# An antibody Fv against poly(rC) binding protein 4

The target is poly(rC) binding protein 4 from Sarcopterygii, possibly a single domain of it.

Target sequence: LSVGIETGAQTSCQELLIPNDVIGCVIGRQGSKINEIRQMSGAQIKIGNQTEGTNDRHVTITGNPLSISLAQYLITTWLSSEYT

Starting Fv, numbered sequentially along each chain: VH: QVQLQQSDAELVKPGASVKISCKASGYDFLFDFLHWAKQKPEQGLEWIGYILQVNGYTKYNEKFKGKATLTADKSSSTAYMQLNSLTSEDSAVYFCKRNRNAHWGQGTTLTVSS VL: DIQMTQSPASLSVSVGETVTITCRASENIGNRWAWYQQKQGKSPQLLVYAAGNLADGVPSRFSGSGSGTQYSLKINSLQSEDFGSYYCQHRYSFRLTFGGGTRLEIK

Folding the sequences together gives this model.
């Protein structure tokens, strides 16, 4: 979806593919990490079911462009070993 | 080249407030976030909190809620930490630290003395 | 809350000796840890991060290892420039947690 679903702001949708073996890091204990990313970015983030025939999960990010960019940044930052 | 340049040492009286700055250069200041840490003389490092500069989102160590306030000025690429109601327990070196790539400011020494 | 317990708090050793500094977390923290060296009056400098990667310019006499809740920094054949303080750091939920530090002194 490329159109907004929220009040007053243009929204769009971006999809990421995240390997199944690391998706737990994005979710965190009892969803704590993904909830923090939602709060920091202001984006809606949905983690889809395991994609059949692949080793990836679809992560759908919905919001205005800044919120989407922030959510993508936070997810990649969390997954990168170069952050200390 | 990444640099985090902190403001000069401060000598202040108990009960006052101080605002320490951390000016960033050499990277995308807005799409990163900055941590602050406290180090009392000959003691360990203590995490204060972080700020996400682009939208001002902050997270604090519970110990520092009410003591520290983190802000950022996007136009000057400068982050700030204000410390309120100073006591001798606040005397320490304070560091800013970039979240990415382990870059640290040089530290700002705060001395609270009557 | 994740607690980081670092030991020993101090060591007095001679050049050429081998030391191990240990950091223990209150729960499994994966590989989101780092070790820093700090000289008197200076800011911390990264030594080892993640799954034992050496930071640029760090001599191979430094190594880091660990899994689960325990992580160690080993310094083989200490040199005079290795004296100072050492800190472990862990990151969870974008927060940082530091160990209490280890002061490494000349005997």
């Amino acid at each position: 979806l490329s159109v907004g679903i929220e009040t007053g702001a243009q929204t769009s949708c971006q999809e990421l593919l995240i390997p199944n073996d690391v998706i737990g890091c994005v979710i965190g204990r009892q969803g704590s990490k993904i909830n923090e990313i939602r709060q920091m970015s202001g984006a809606q983030i949905k983690i889809g079911n395991q994609t059949e025939g692949t080793n990836d999960r679809h992560v759908t990010i919905t919001g205005n462009p800044l919120s989407i960019s922030l959510a993508q940044y936070l997810i990649t930052t969390w997954l990168s070993s170069e952050y200390t | 080249q990444v640099q985090l340049q902190q403001s000069d040492a401060e000598l202040v009286k108990p009960g006052a407030s101080v605002k320490i700055s951390c000016k960033a250069s050499g990277y995308d200041f807005l799409f990163d976030f900055l941590h602050w840490a406290k180090q009392k003389p000959e003691q360990g490092l203590e995490w204060i909190g972080y700020i996400l500069q682009v939208n001002g989102y902050t997270k604090y160590n519970e110990k520092f809620k009410g003591k520290a306030t983190l802000t950022a000025d996007k136009s000057s690429s400068t982050a700030y930490m204000q410390l309120n109601s100073l006591t001798s327990e606040d005397s320490a070196v304070y560091f800013c630290k970039r979240n990415r790539n382990a870059h640290w400011g040089q530290g700002t020494t705060l001395t609270v003395s009557s | 809350d994740i607690q980081m317990t670092q030991s020993p708090a101090s060591l007095s050793v001679s050049v050429g000796e081998t030391v191990t500094i240990t950091c223990r977390a209150s729960e499994n923290i994966g590989n989101r840890w780092a070790w820093y060296q700090q000289k008197q009056g200076k800011s911390p400098q990264l030594l080892v991060y993640a799954a034992g990667n050496l930071a640029d310019g760090v001599p191979s006499r430094f190594s880091g290892s660990g899994s689960g809740t325990q992580y160690s920094l080993k310094i083989n054949s200490l040199q005079s420039e290795d004296f100072g303080s050492y800190y472990c750091q862990h990151r969870y939920s974008f927060r940082l947690t530091f160990g209490g530090g280890t002061r490494l002194e000349i005997k």

Every structure and every effect on binding here is a computational prediction, not a measurement.

## CDR-L3, CDR-H2 and the surface around target Met40

VL S93E scores about level with the starting design, which remains the running best. VL Ser93 only grazes the target, whereas glutamate hydrogen-bonds to target Ser32 and rests against Lys33. It also lies near target Glu36, where repulsion between like charges may cancel the gain.

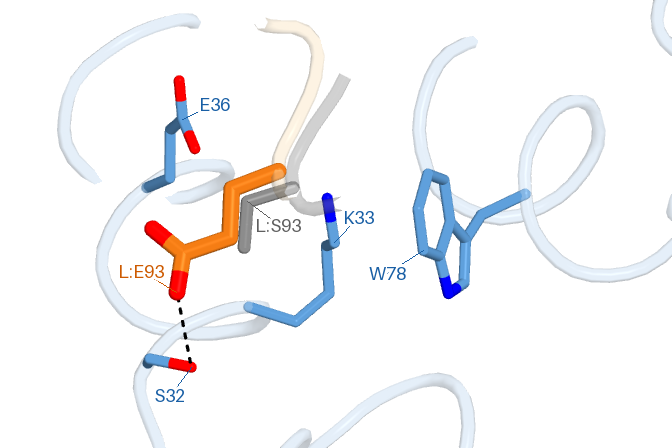
VL S93E, with the old side chain gray, the new one orange, and target Ser32, Lys33, Glu36 and Trp78 blue. Throughout, dashed lines are the polar contacts of just the one model drawn; the text goes by what most predictions agree on, which may be fewer bonds.

VH L52F/N99Q also scores on a par with the running best and is set aside. VH Phe52 extends leucine's contacts with target Met40 and Leu70 to Tyr73 and Leu74, while VH residue 99 stays marginal. CDR-H1 meanwhile loses contacts with target Ser69 and Tyr73, suggesting that one gain is traded for another.

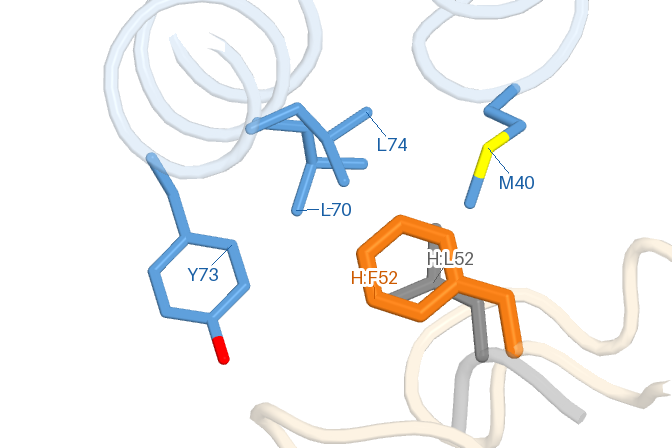
VH L52F with target Met40, Leu70, Tyr73 and Leu74.

VH Y50S/VL F94I leaves the score essentially unchanged and is not kept. Serine gives up the tyrosine's hydrogen bond to target Glu36 and its contact with Met40. VL Phe94 spans target Lys33, Glu36, Ile37, Met40, Leu74 and Trp78, but isoleucine reaches only Met40. New contacts elsewhere may compensate, including a salt bridge from VH Lys59 to target Glu36.

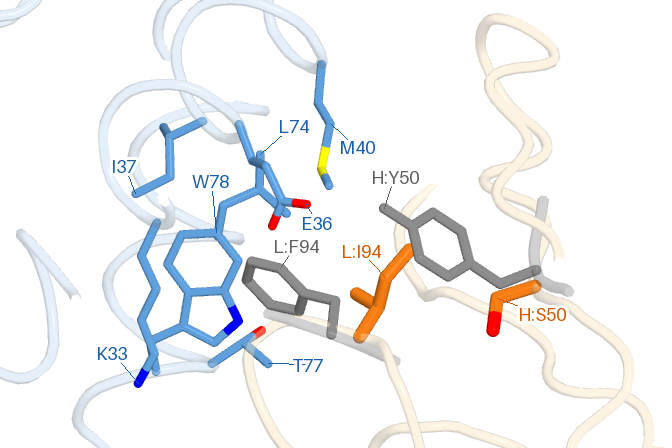
VH Y50S/VL F94I with target Lys33, Glu36, Ile37, Met40, Leu74 and Trp78.

VH N55Y/VL Y49F scores far below the running best. Beforehand, VH Asn55 hydrogen-bonds to the backbone of target Met40, and VL Tyr49 lies against target Thr84. The variant cannot be placed reliably on the target. Losing the asparagine's bond is a plausible cause, but neither substitution is tested alone.

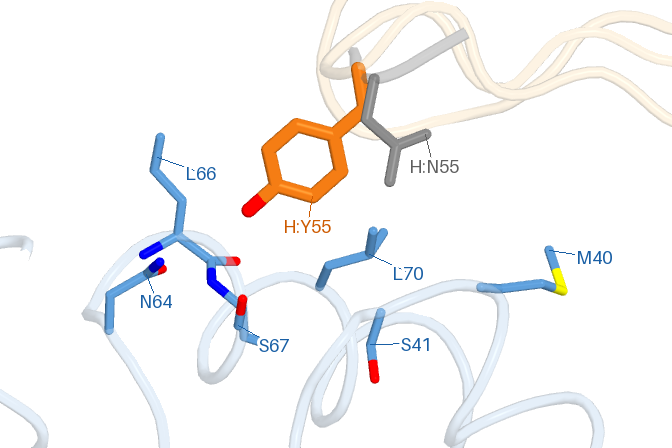
VH N55Y with target Met40, Ser41, Leu66 and Leu70.

With VL F94W, the score is about the same and the running best stands. Tryptophan retains target Glu36, Met40, Leu74 and Trp78 but loses Lys33 and Ile37, and VH Tyr57 loses its hydrogen bond to target Gln39. The larger ring appears tolerated without adding anything.

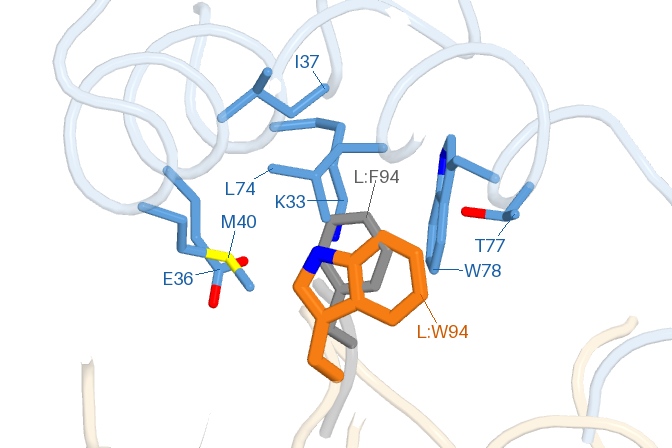
VL F94W with target Glu36, Met40, Leu74 and Trp78.

VL F94R scores below the running best. No dependable complex emerges, so the new contacts are unknown. Arginine's charge probably suits the largely nonpolar patch of target Ile37, Met40, Leu74 and Trp78 less well than a phenyl ring does.

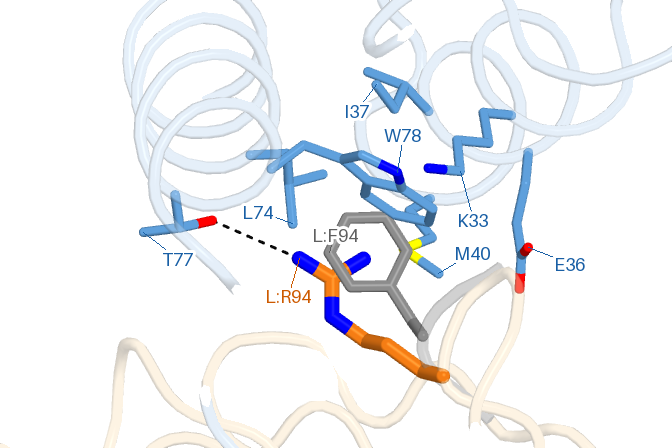
VL F94R with target Ile37, Met40, Leu74 and Trp78.

## The target's C-terminal stretch and the adjoining helices

VL R91Y scores above the starting design and becomes the running best. Arginine lies against target Trp78 and Tyr83; tyrosine keeps the Tyr83 contact and hydrogen-bonds to the backbone of Ser81. VL Tyr36 and Leu46 now engage target Tyr83 too, and VH Asn101 meets target Thr84. Better seating of this tail seems to outweigh the contacts that VH Asp32 and Phe33 lose with target Tyr73.

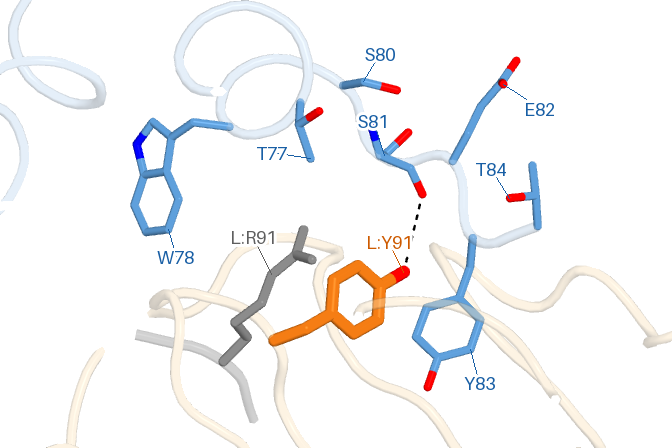
VL R91Y with target Trp78, Ser81, Tyr83 and Thr84.

VH F33L scores above the running best and is carried forward. Both side chains touch target Met40, so the local contacts do not explain the gain. A salt bridge appearing between VL Arg95 and target Glu36 may contribute.

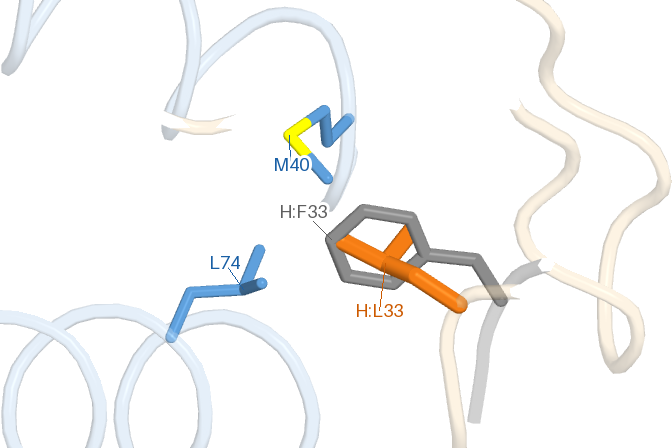
VH F33L with target Met40 and Leu74.

The variant VH R100V/VL F94Y scores far below the running best. VH Arg100 contacts target Thr77 and shares a backbone hydrogen bond with Thr84, whereas valine merely brushes them. VL Tyr94 bonds to the backbone of target Leu74 and touches Lys33 but loses Glu36 and Ile37. Hydrogen bonds to target Lys33, Gln39 and Leu79 disappear elsewhere. The short valine, the hydroxyl in a nonpolar patch, or both could be responsible.

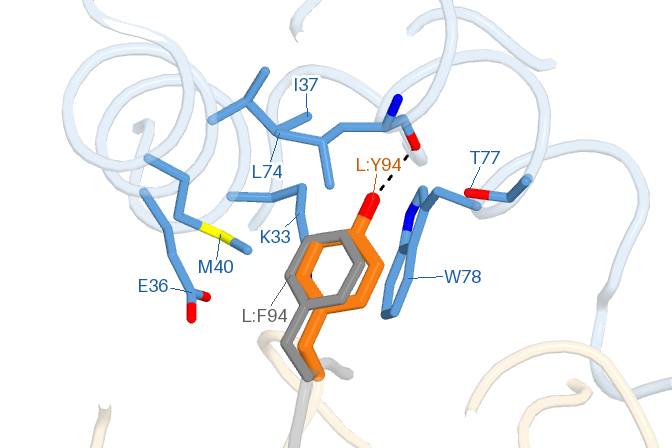
VL F94Y with target Lys33, Met40, Leu74 and Trp78.

VL R32Y scores level with the running best and is not adopted. Arginine hydrogen-bonds to the backbone of target Trp78 and Leu79. Tyrosine preserves the Trp78 bond and leans on target Ser81, while the backbone of VL Tyr92 gains a bond to target Lys33, apparently an even exchange.

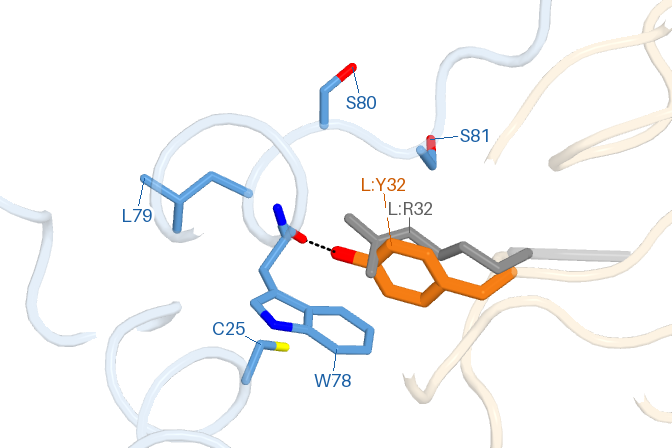
VL R32Y with target Trp78, Leu79 and Ser81.

For VH Y57R/VL R32Q, the score falls far below the running best. The pair replaces VL Arg32, with its bonds to the target backbone, and VH Tyr57, which covers target Gln39 and Met40 and hydrogen-bonds to Gln39. The modelled complex is too uncertain to interpret. Because VL position 32 tolerates tyrosine, suspicion leans toward VH Y57R, although glutamine may not be tolerated equally.

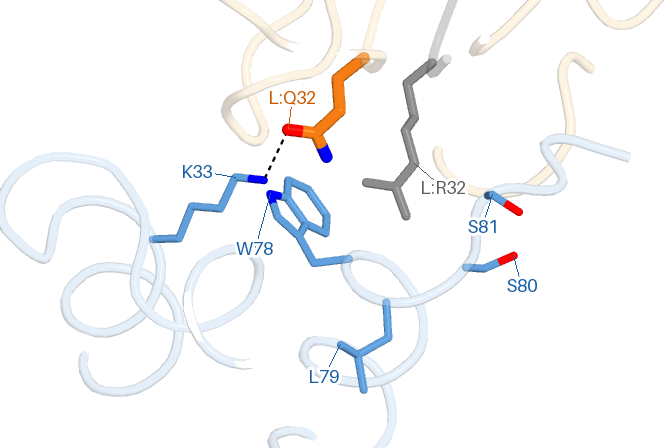
VL R32Q with target Trp78, Leu79, Ser80 and Ser81.

VL A50H makes no clear difference to the score and is left behind. Alanine scarcely reaches target Ser81, while histidine hydrogen-bonds to the backbone of Ser80 and Ser81. However, VL Tyr91 loses its own bond to target Ser81, and VL Tyr92 its bond to target Lys33, so the new bonds may simply replace old ones.

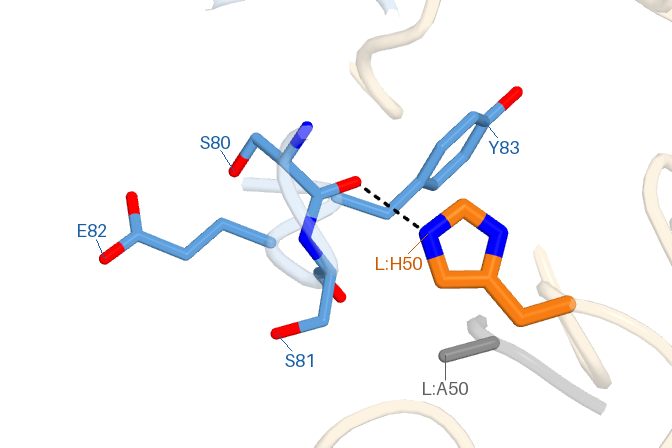
VL A50H with target Ser80, Ser81, Glu82 and Tyr83.

## The nonpolar helical face and its charged rim

VH D28N/L52V scores above the running best, and both substitutions are kept. VH residue 28 makes no stable target contact in either form, and valine touches target Met40 and Leu70 just as leucine does. Among other shifts, VH Arg100 trades packing against target Thr77 for Tyr83, and VH Val54 leaves target Leu70. These contacts neither explain the improvement nor show which substitution supplies it.

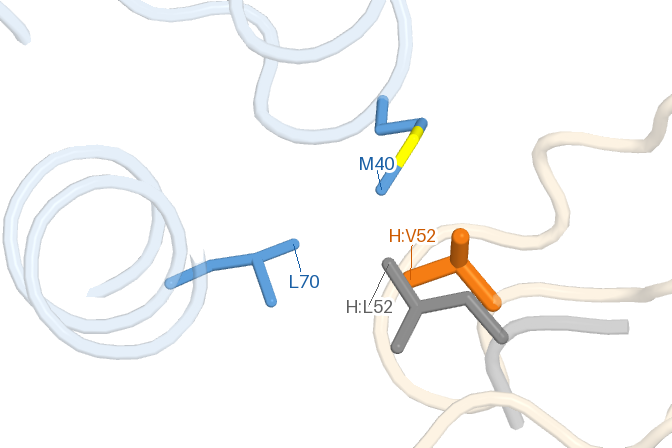
VH L52V with target Met40 and Leu70.

VH L33P/R100K scores above the running best and takes its place. Proline keeps target Met40 and adds Leu74. In the preceding model, VH Arg100 bonds to the backbone of target Thr77, Ser80 and Glu82; lysine instead lies along Thr77 and forms a backbone-to-backbone bond with Thr84. VL Glu27 gains a salt bridge with target Arg29, though other CDR-H3 contacts with the tail are lost. Proline's compact ring may fit the nonpolar face well, but its effect cannot be separated from the lysine's.

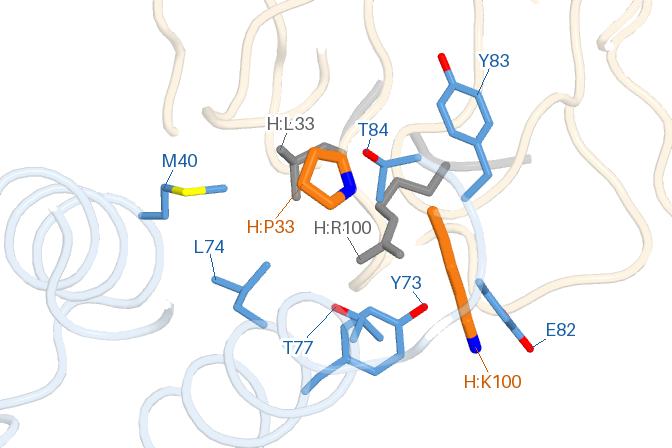
VH L33P/R100K with target Met40, Leu74, Thr77, Tyr83 and Thr84.

VL E27I/F94V scores below the running best. Isoleucine still touches target Arg29 but cannot form glutamate's salt bridge. Valine keeps target Glu36, Met40 and Trp78 while losing Ile37, and the bridge from VL Arg95 to target Glu36 also goes. Lost charge pairing and thinner packing may both matter.

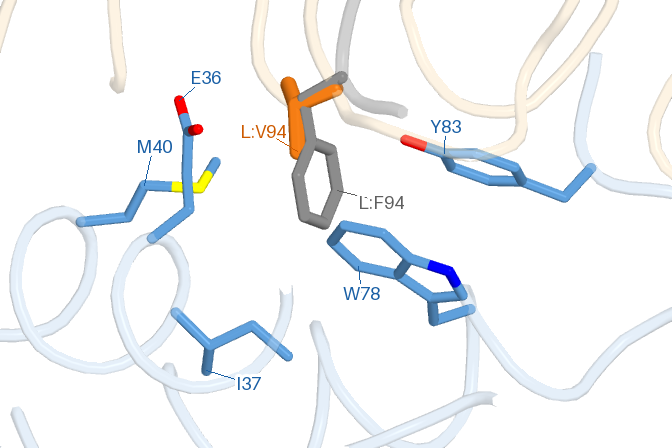
VL F94V with target Glu36, Ile37, Met40 and Trp78.

VH Y50E scores below the running best as well. Tyrosine hydrogen-bonds to target Glu36 and covers Met40, whereas glutamate only skims Met40. The VL Arg95 salt bridge and the bond from VH Tyr57 to target Gln39 vanish too. Since serine here is tolerated alongside VL F94I, repulsion from target Glu36 may matter more than loss of the ring.

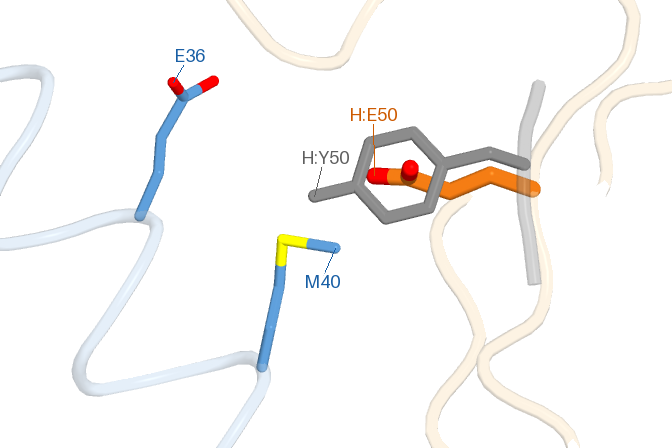
VH Y50E with target Glu36 and Met40.

## The interface as a whole

The overall best design carries VH D28N/F33P/L52V/R100K and VL R91Y. It scores far above the starting design, and its interface is predicted with confidence.

Final Fv: VH: QVQLQQSDAELVKPGASVKISCKASGYNFLFDPLHWAKQKPEQGLEWIGYIVQVNGYTKYNEKFKGKATLTADKSSSTAYMQLNSLTSEDSAVYFCKRNKNAHWGQGTTLTVSS VL: DIQMTQSPASLSVSVGETVTITCRASENIGNRWAWYQQKQGKSPQLLVYAAGNLADGVPSRFSGSGSGTQYSLKINSLQSEDFGSYYCQHYYSFRLTFGGGTRLEIK

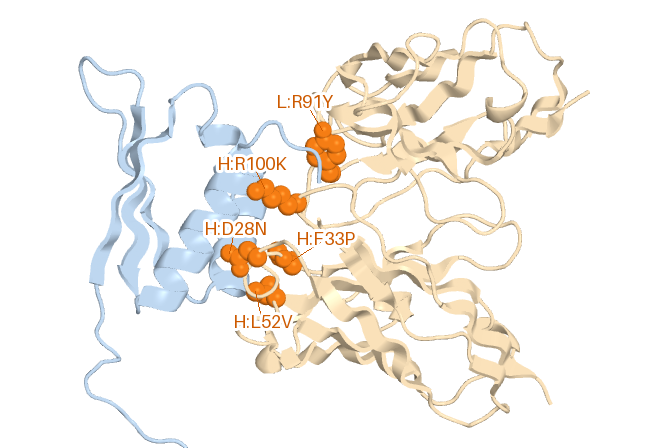
The final complex, with the target pale blue, the Fv pale orange and side chains that differ from the start as orange spheres.

The predictions favor nonpolar cover for target Ile37, Met40, Leu66, Leu70, Tyr73, Leu74 and Trp78. VH Phe31 and VL Phe94 supply broad rings, with compact side chains at VH 33, 52 and 54. At VL 94, tryptophan is tolerated and arginine is disfavored.

Around this patch, the favored design pairs target Glu36 with VH Tyr50 and VL Arg95, target Gln39 with VH Tyr57, and target Arg29 with VL Glu27. VH Asn55 and VL Arg32 hydrogen-bond to the target backbone. At the tail, the predictions prefer tyrosine at VL 91, which joins VL Tyr36, Leu46, Tyr49 and Gln89 around target Tyr83, and perhaps a long basic residue at VH 100.

They argue against charge within the nonpolar patch and an acid at VH 50. Less certainly, because the evidence comes from paired substitutions, they discourage replacing VH Asn55, VH Tyr57 or VL Glu27. Added bulk or hydrogen bonds bring little predicted binding benefit in the variants where they merely displace existing contacts.